The starting design was an antibody Fv set against a winged helix-turn-helix domain from Haloferacales, gripping mainly one helix and a loop near the target's N-terminus. All structures and binding outcomes here were computed, and none came from an assay.

Target: MYNPTNRSLGPLSGDAYEILLTAIEPSEGIAPEKALGNLREEGFSDGDAEFAIERLLLRGYLYEVDGELFITERAGSSSE

Starting design: VH: EVQLVQSGAEVKKPGESLKISCKGSGYTLTPISIGWVRQMPGKGLEWMGFIFPWLSTTNYAPSFQGQVTISADKSISTAYLQWSSLKASDTAMYYCARSGLDESGRPKVSWGQGTLVTVSS VL: DIQMTQSPSSLSASVGDRVTITCRASQSIGDDLAWYQQKPGKAPKLLIYAADILQSGVPSRFSGSGSGTDFTLTISSLQPEDFATYYCQQLDSAPLTFGQGTKVEIK

The two are predicted to dock like this:
Amino acid sequence: MYNPTNRSLGPLSGDAYEILLTAIEPSEGIAPEKALGNLREEGFSDGDAEFAIERLLLRGYLYEVDGELFITERAGSSSE
Amino acid sequence: EVQLVQSGAEVKKPGESLKISCKGSGYTLTPISIGWVRQMPGKGLEWMGFIFPWLSTTNYAPSFQGQVTISADKSISTAYLQWSSLKASDTAMYYCARSGLDESGRPKVSWGQGTLVTVSS
Amino acid sequence: DIQMTQSPSSLSASVGDRVTITCRASQSIGDDLAWYQQKPGKAPKLLIYAADILQSGVPSRFSGSGSGTDFTLTISSLQPEDFATYYCQQLDSAPLTFGQGTKVEIK
Repeated sequence: MYNPTNRSLGPLSGDAYEILLTAIEPSEGIAPEKALGNLREEGFSDGDAEFAIERLLLRGYLYEVDGELFITERAGSSSE
Repeated sequence: EVQLVQSGAEVKKPGESLKISCKGSGYTLTPISIGWVRQMPGKGLEWMGFIFPWLSTTNYAPSFQGQVTISADKSISTAYLQWSSLKASDTAMYYCARSGLDESGRPKVSWGQGTLVTVSS
Repeated sequence: DIQMTQSPSSLSASVGDRVTITCRASQSIGDDLAWYQQKPGKAPKLLIYAADILQSGVPSRFSGSGSGTDFTLTISSLQPEDFATYYCQQLDSAPLTFGQGTKVEIK
């Protein structure tokens, strides 16, 4: 099973992920415009912010439900 | 297996417009973005740009910015590459590549079969 | 823009040989590196994602390694169907540049 938390993201998406980890509460979604706003506040251009979200979705660090972004839980977290 | 089906080969004259398509068939469970890649005869692969339909955003390589338009129609899973005025130097093979996640959440990139575009007087 | 330099540009090898292809990024890209195989007249095929994640259906003789700026694709025992051109692509930041390719030919 792919486990994104053990991978080394490149600088762009890695920085974006760290910012979003502090902005998104666990188990709660965030609207994409607010996520983009948080990234822009930290110096991302619009293009870089949008690309970083695409990369984080593709790398499995985020997922989307009903138009909101969520932080991905580890696959093994439900095996108690 | 996921298959992307591209529109057929085109023979055009300089100055003509063209819109080629890339339609998804088969399946990645979560398609995310579609990119376009040019391969000039006998040359390597060149990334042209992509579209991220969820945020309705496009990104182009600098040499292709303003030269082509990338668009998508999410309801039929089709992406497009479009020229308003073709040049002979646009003669090449054009591939689409769809990035997404499979059922296990692993990244998957699927390629279309290519569209040969020939532009000659 | 991030430049990707592949080495060698071409190589000749025999079936059963161990083949190593390298790719160097002009700046760190973490592990955001993919490897593709392309045969004449065919679309590229993804072999490895995120530097070392083998795609489903790709033979285990293919492996990838590296992080940061230096990456390697290895074919442990070359097979007849492996004669092709191989490309790396950085996926850290746009433009998502390819290396110039490495042609693997039969000796």

Binder residues carry H: or L: for the heavy or light chain and are numbered sequentially along each. Residues without a prefix belong to the target.

The heavy chain covered the helix around Phe51, Glu54, Leu57 and Leu58, largely with hydrophobic side chains. The light chain faced the loop from Arg7 to Gly10, and its aspartates formed salt bridges with Arg7 and Arg59.

## Trial 1: H:Thr57 and L:Asp32

The first trial put leucine in place of H:Thr57, which rested on Glu50, and glutamate in place of L:Asp32, which paired with Arg59 and hydrogen-bonded to the Gly10 backbone. Predicted binding improved over the start, and this became the running best.

The leucine still lay against Glu50, while the glutamate gave up the Gly10 bond and bridged both Arg55 and Arg59. Its extra methylene plausibly let one carboxylate serve two arginines, though neither change was tried alone.

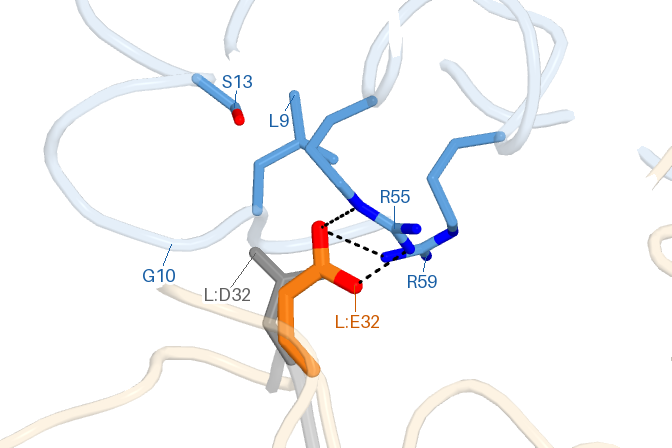
Glutamate (orange) in place of L:Asp32 (gray), with target residues including Gly10, Arg55 and Arg59 in blue. Throughout, dashed lines are the polar contacts of just the one model drawn; the discussion ignores those that don't recur across predictions.

## Trial 2: H:Ser99, L:Ala50 and L:Ser93

Phenylalanine went in place of H:Ser99, serine in place of L:Ala50 and tyrosine in place of L:Ser93. The old serines grazed Leu58 and Phe51 respectively, and the alanine's backbone hydrogen-bonded to Arg7. For this variant, computed affinity fell far below the running best.

The tyrosine reached Leu12 and bonded to Asp48, L:Ser50 bonded to Arg59 instead of Arg7, and the phenylalanine hardly met Leu58. These contacts did not explain so large a loss.

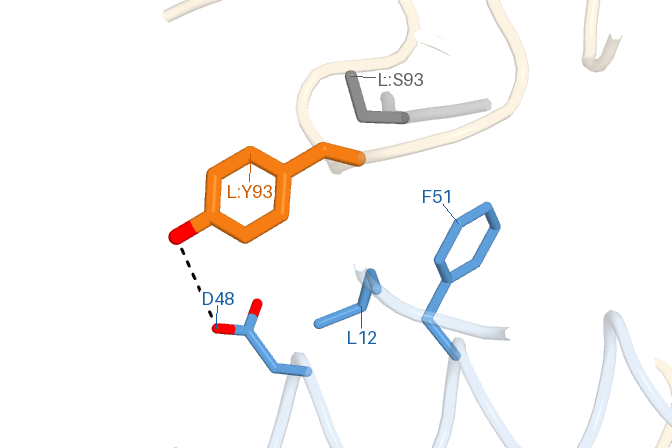
Tyrosine in place of L:Ser93, with the target's Leu12, Asp48 and Phe51.

## Trial 3: H:Pro31, H:Ser99 and H:Pro107

Next came leucine in place of H:Pro31, alanine in place of H:Ser99 and glutamate in place of H:Pro107. The old residues touched Glu64, Leu58 (faintly) and Tyr2, respectively. If tested, this design would be expected to beat the running best, and all three changes were carried forward.

The pose shifted. The leucine settled among Pro32, Leu57 and Leu69, the alanine and glutamate both met Leu58, and the glutamate paired with Arg55. Covering a hydrophobic patch and adding a salt bridge may both have helped.

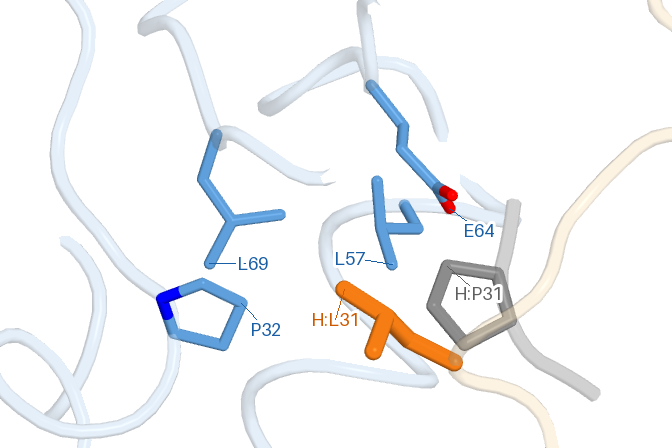
Leucine in place of H:Pro31, with the old binder laid onto the new pose beside the target's Pro32, Leu57, Glu64 and Leu69.

## Trial 4: H:Gly100 and L:Glu32

Glutamate went in place of H:Gly100, which only brushed Leu58, and tryptophan in place of L:Glu32, the partner of Arg55 and Arg59. The predicted effect on binding was a large decrease.

The tryptophan lay against both arginines without balancing their charge, and H:Glu107 also lost its bridge to Arg55. H:Glu100 gained nothing. The broken salt bridges were the likeliest cause.

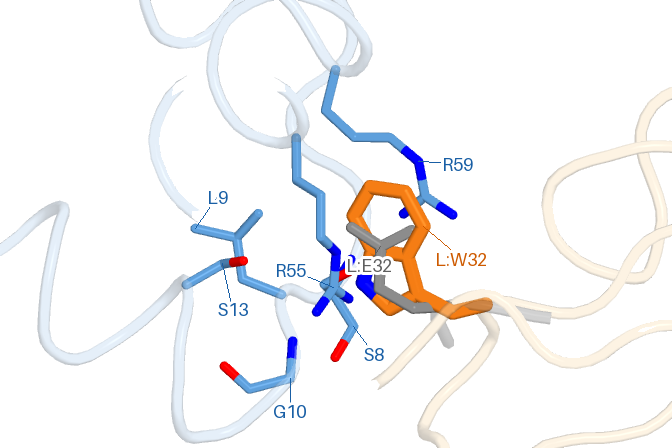
Tryptophan in place of L:Glu32, with the target's Gly10, Arg55 and Arg59.

## Trial 5: L:Ile29 and L:Glu32

This trial put leucine in place of L:Ile29, on the fringe of Gly10 and Pro11, and glutamine in place of the arginine-bridging L:Glu32. Modelled binding after these changes was sharply reduced.

The leucine stayed peripheral. Glutamine touched Gly10 and hydrogen-bonded to Arg55, but both salt bridges were gone. Since glutamine is about the size of glutamate, this suggested that charge was what mattered here.

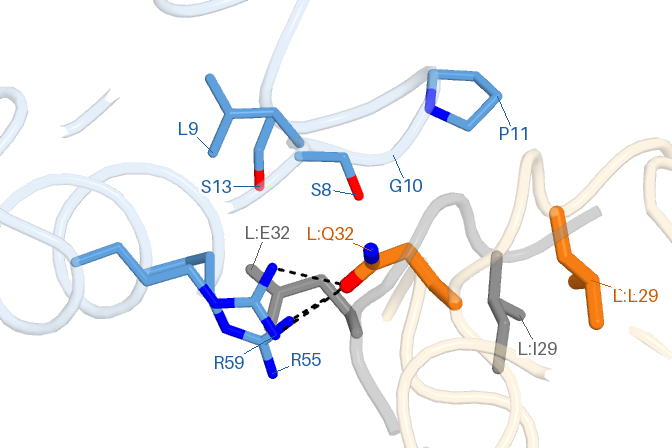
Glutamine in place of L:Glu32 and leucine in place of L:Ile29, with the target's Gly10, Pro11, Arg55 and Arg59.

## Trial 6: H:Leu31 and L:Ser93

Phenylalanine went in place of H:Leu31, which sat among Pro32, Leu57 and Leu69, and glycine in place of L:Ser93, which skimmed Leu12 and Phe51. The variant's predicted affinity held about steady, and the running best stayed.

The ring kept Pro32 and Leu69 and traded Leu57 for Glu64 and Gly67, while the glycine remained marginal. The patch seemed to accept either hydrophobic side chain.

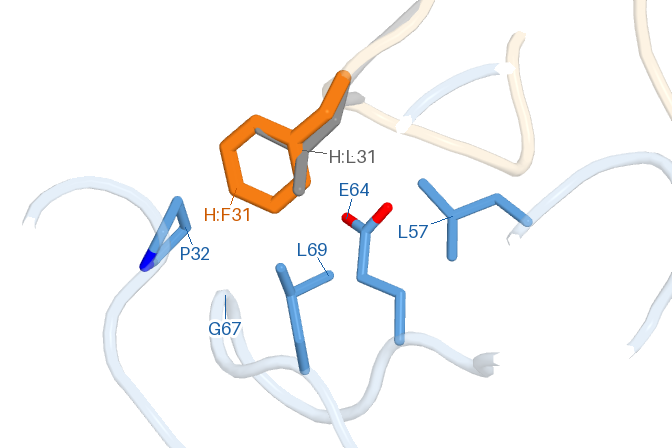
Phenylalanine in place of H:Leu31, with the target's Pro32, Leu57, Glu64, Gly67 and Leu69.

## Trial 7: H:Phe52 and L:Asp92

Leucine went in place of H:Phe52, which covered Glu50, Phe51 and Glu54, and asparagine in place of L:Asp92, which touched Gly10 and bonded to the Leu12 backbone. In a test, this pair would be expected to finish far behind the running best.

The leucine lost Phe51, the asparagine lost the backbone bond, and H:Thr30 let go of Glu64. The grip probably loosened on both chains, though the blame could not be divided.

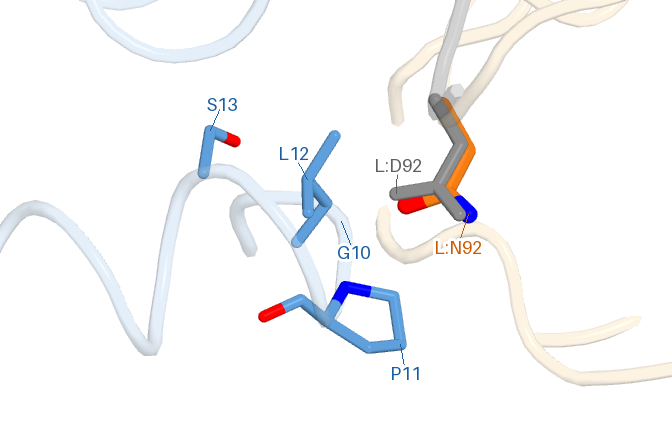
Asparagine in place of L:Asp92, with the target's Gly10, Pro11, Leu12 and Ser13.

## Trial 8: H:Ser33 and L:Gly30

The changes were leucine in place of H:Ser33, which bonded to Glu54 through both backbone and side chain, and alanine in place of L:Gly30, which grazed Leu9 through Pro11. The computed change in binding was a decrease.

The leucine touched Phe51 and Glu54 and kept the backbone bond, but had no hydroxyl to offer the carboxylate. That loss, along with H:Phe52 leaving the same two residues, may have outweighed the new packing. The alanine made little contact.

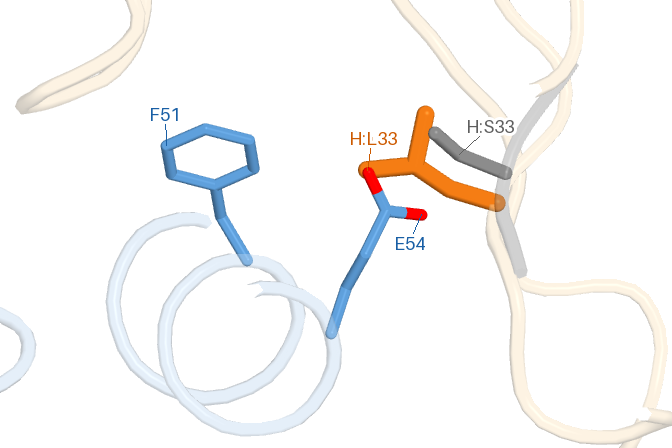
Leucine in place of H:Ser33, with the target's Phe51 and Glu54.

## Trial 9: H:Gly100 and L:Leu96

Serine went in place of H:Gly100, at the edge of Leu58, and phenylalanine in place of L:Leu96, which leaned on Phe51. Predicted binding was greatly reduced.

The new ring still met Phe51 and the serine found no lasting partner, but the pose shifted and H:Thr30 lost its bonds to Glu64. Extra bulk at either site may have displaced the binder.

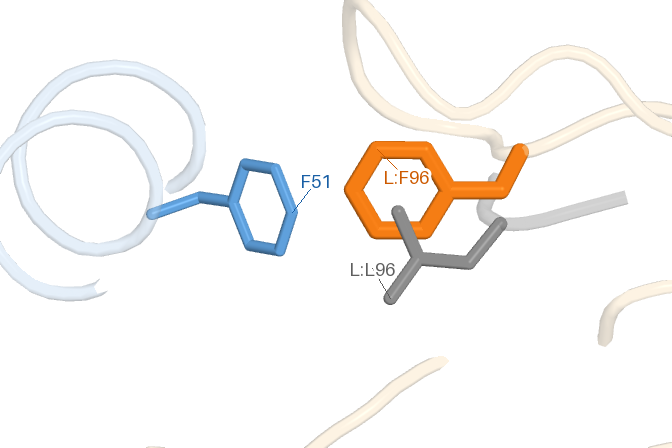
Phenylalanine in place of L:Leu96, with the target's Phe51.

## Trial 10: H:Trp54 and L:Pro95

This trial put tyrosine in place of H:Trp54, which lay on Pro32 and Leu36, and asparagine in place of L:Pro95, which had no consistent target contact. Modelled affinity for this variant improved, making it the running best.

Tyrosine kept Pro32 and added packing and a hydrogen bond with Glu33, so a ring tipped with a hydroxyl seemed to suit this partly acidic surface. The asparagine stayed off the target but could have helped indirectly by altering its loop.

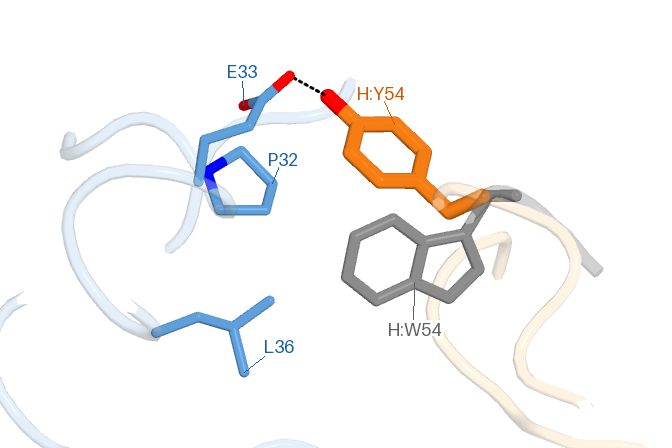
Tyrosine in place of H:Trp54, with the target's Pro32, Glu33 and Leu36.

## Trial 11: H:Gly100 and L:Ser93

Proline went in place of H:Gly100, which brushed Leu58, and glycine in place of L:Ser93, which lightly met Leu12, Asp48 and Phe51. Were it tested, the design would be expected to trail the running best by a wide margin.

The proline made no stable contact, the pose moved, and H:Leu29 and H:Thr30 lost Glu64. The same light-chain glycine had been tolerated in trial 6 and again altered little locally, so suspicion fell on proline's constrained backbone.

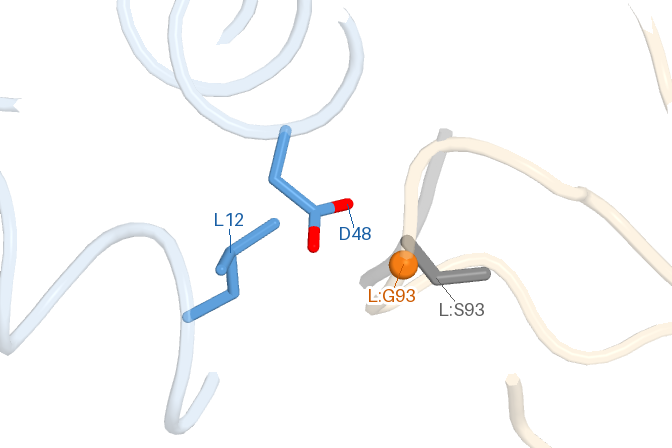
Glycine in place of L:Ser93, with the target's Leu12 and Asp48.

## Trial 12: H:Gly100, L:Ser28 and L:Gly30

Next came asparagine in place of H:Gly100, lysine in place of L:Ser28 and serine in place of L:Gly30. The old residues only skimmed Leu58, Pro11 and the Ser8 to Pro11 stretch, respectively. Essentially no change in binding was predicted, and the running best stood.

The serine bonded to the Ser8 backbone and L:Glu32 gained bonds to Gly10 and Ser13, while H:Tyr54 lost its packing against Glu33. Gains and losses may have cancelled. Asparagine still grazed Leu58, suggesting that glycine was not strictly required there.

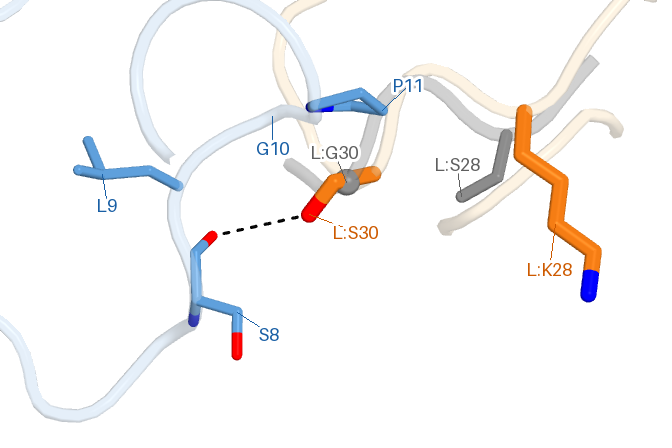
Serine in place of L:Gly30 and lysine in place of L:Ser28, with the target's Ser8 through Pro11.

## Trial 13: H:Gly100 and L:Asp31

Threonine went in place of H:Gly100, beside Leu58, and tyrosine in place of L:Asp31, which bridged Arg7 and Arg59. Computed binding after these changes was reduced.

Tyrosine rested on Arg7 without either salt bridge, threonine held no contact, and the pose shifted, breaking the H:Thr30 bonds to Glu64. As in trial 4, an aromatic ring seemed a poor substitute for an acid, though the threonine may have contributed.

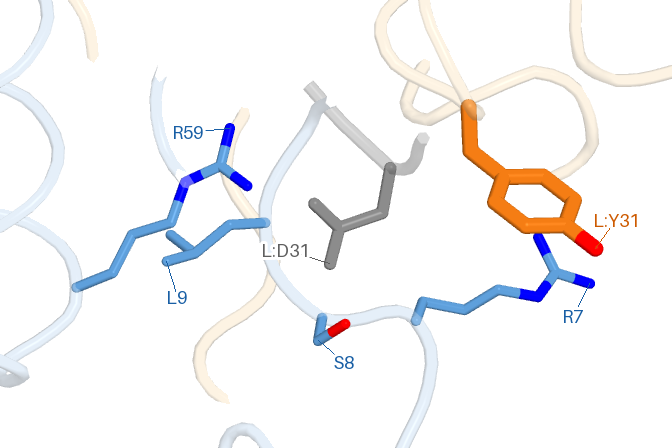
Tyrosine in place of L:Asp31, with the target's Arg7, Ser8, Leu9 and Arg59.

## Trial 14: H:Leu29, L:Asp52 and L:Ala94

Histidine went in place of H:Leu29, glutamine in place of L:Asp52 and tyrosine in place of L:Ala94. The leucine had touched Glu64, the aspartate had paired with Arg7, and the alanine had sat on Gly47 and Asp48, bonding to the latter through its backbone. This variant's predicted affinity declined.

Tyrosine kept the alanine's contacts and added Phe51, but histidine and glutamine both came away from the target. Those losses probably outweighed the gain.

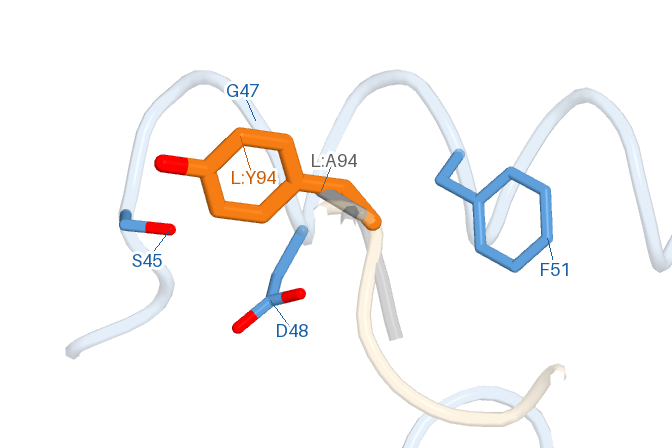
Tyrosine in place of L:Ala94, with the target's Ser45, Gly47, Asp48 and Phe51.

## Trial 15: H:Phe50 and L:Asp92

Valine went in place of H:Phe50, which covered Gly47 and Phe51, and phenylalanine in place of L:Asp92, which touched Gly10 and Leu12 and bonded to the latter's backbone. If tested, this design would be expected to fall far behind the running best.

Valine no longer reached the target. The new phenylalanine lay on Gly10 and Pro11 without the backbone bond, and L:Ala94 lost Asp48. As in trial 7, an aromatic contact and the Leu12 bond vanished together, so either could have been responsible.

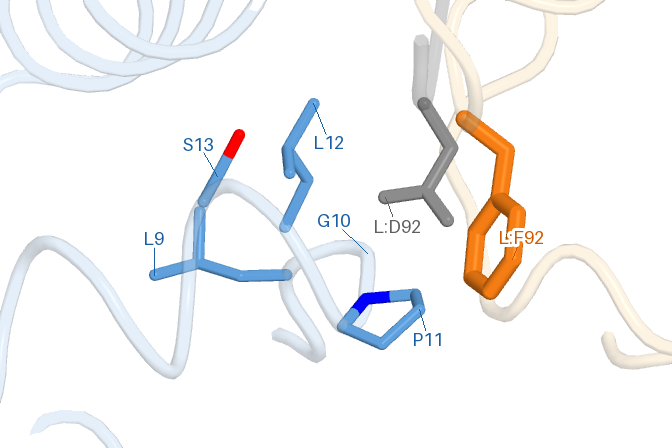
Phenylalanine in place of L:Asp92, with the target's Leu9 through Ser13.

## The resulting design

The overall best came from trial 10, with a confidently modelled interface and far better predicted binding than the start. It carried H:Leu57 and L:Glu32 from trial 1, H:Leu31, H:Ala99 and H:Glu107 from trial 3, and H:Tyr54 and L:Asn95 from trial 10.

Final design: VH: EVQLVQSGAEVKKPGESLKISCKGSGYTLTLISIGWVRQMPGKGLEWMGFIFPYLSLTNYAPSFQGQVTISADKSISTAYLQWSSLKASDTAMYYCARAGLDESGREKVSWGQGTLVTVSS VL: DIQMTQSPSSLSASVGDRVTITCRASQSIGDELAWYQQKPGKAPKLLIYAADILQSGVPSRFSGSGSGTDFTLTISSLQPEDFATYYCQQLDSANLTFGQGTKVEIK

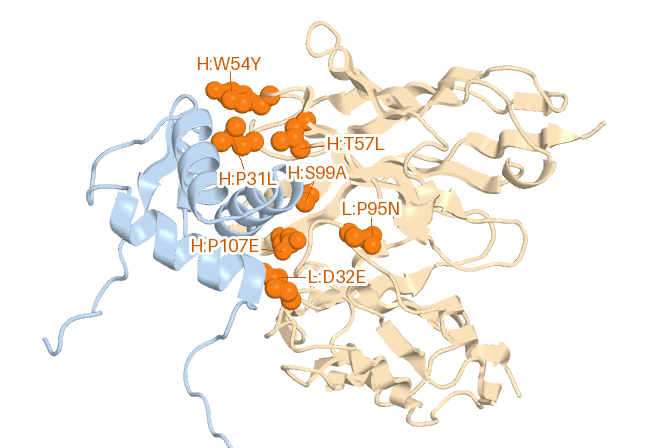
The final complex, with the target in pale blue, the binder in pale orange and side chains that differ from the start as orange spheres.

## What this target wants

The predictions most consistently favored acids facing Arg7, Arg55 and Arg59, supplied by L:Asp31, L:Glu32, L:Asp52 and H:Glu107. They also favored hydrophobic cover along the helix: H:Phe50 and L:Leu96 at Phe51, H:Phe52 at Glu50, and H:Ala99 and H:Leu101 at Leu58. Near Pro32 and Leu69, H:Leu31 or a phenylalanine served about equally. The preferred hydrogen bonds joined H:Ser33 to Glu54, H:Tyr54 to Glu33, H:Thr30 to Glu64 and L:Asp92 to the Leu12 backbone.

The predictions disfavored designs that swapped interface acids for amides or aromatic rings, shrank H:Phe50 or H:Phe52, or gave up the H:Ser33 hydroxyl. H:Gly100 looked safest left alone, as only the variant with asparagine there held level. Because changes always came in groups, each of these single-position preferences remains an inference.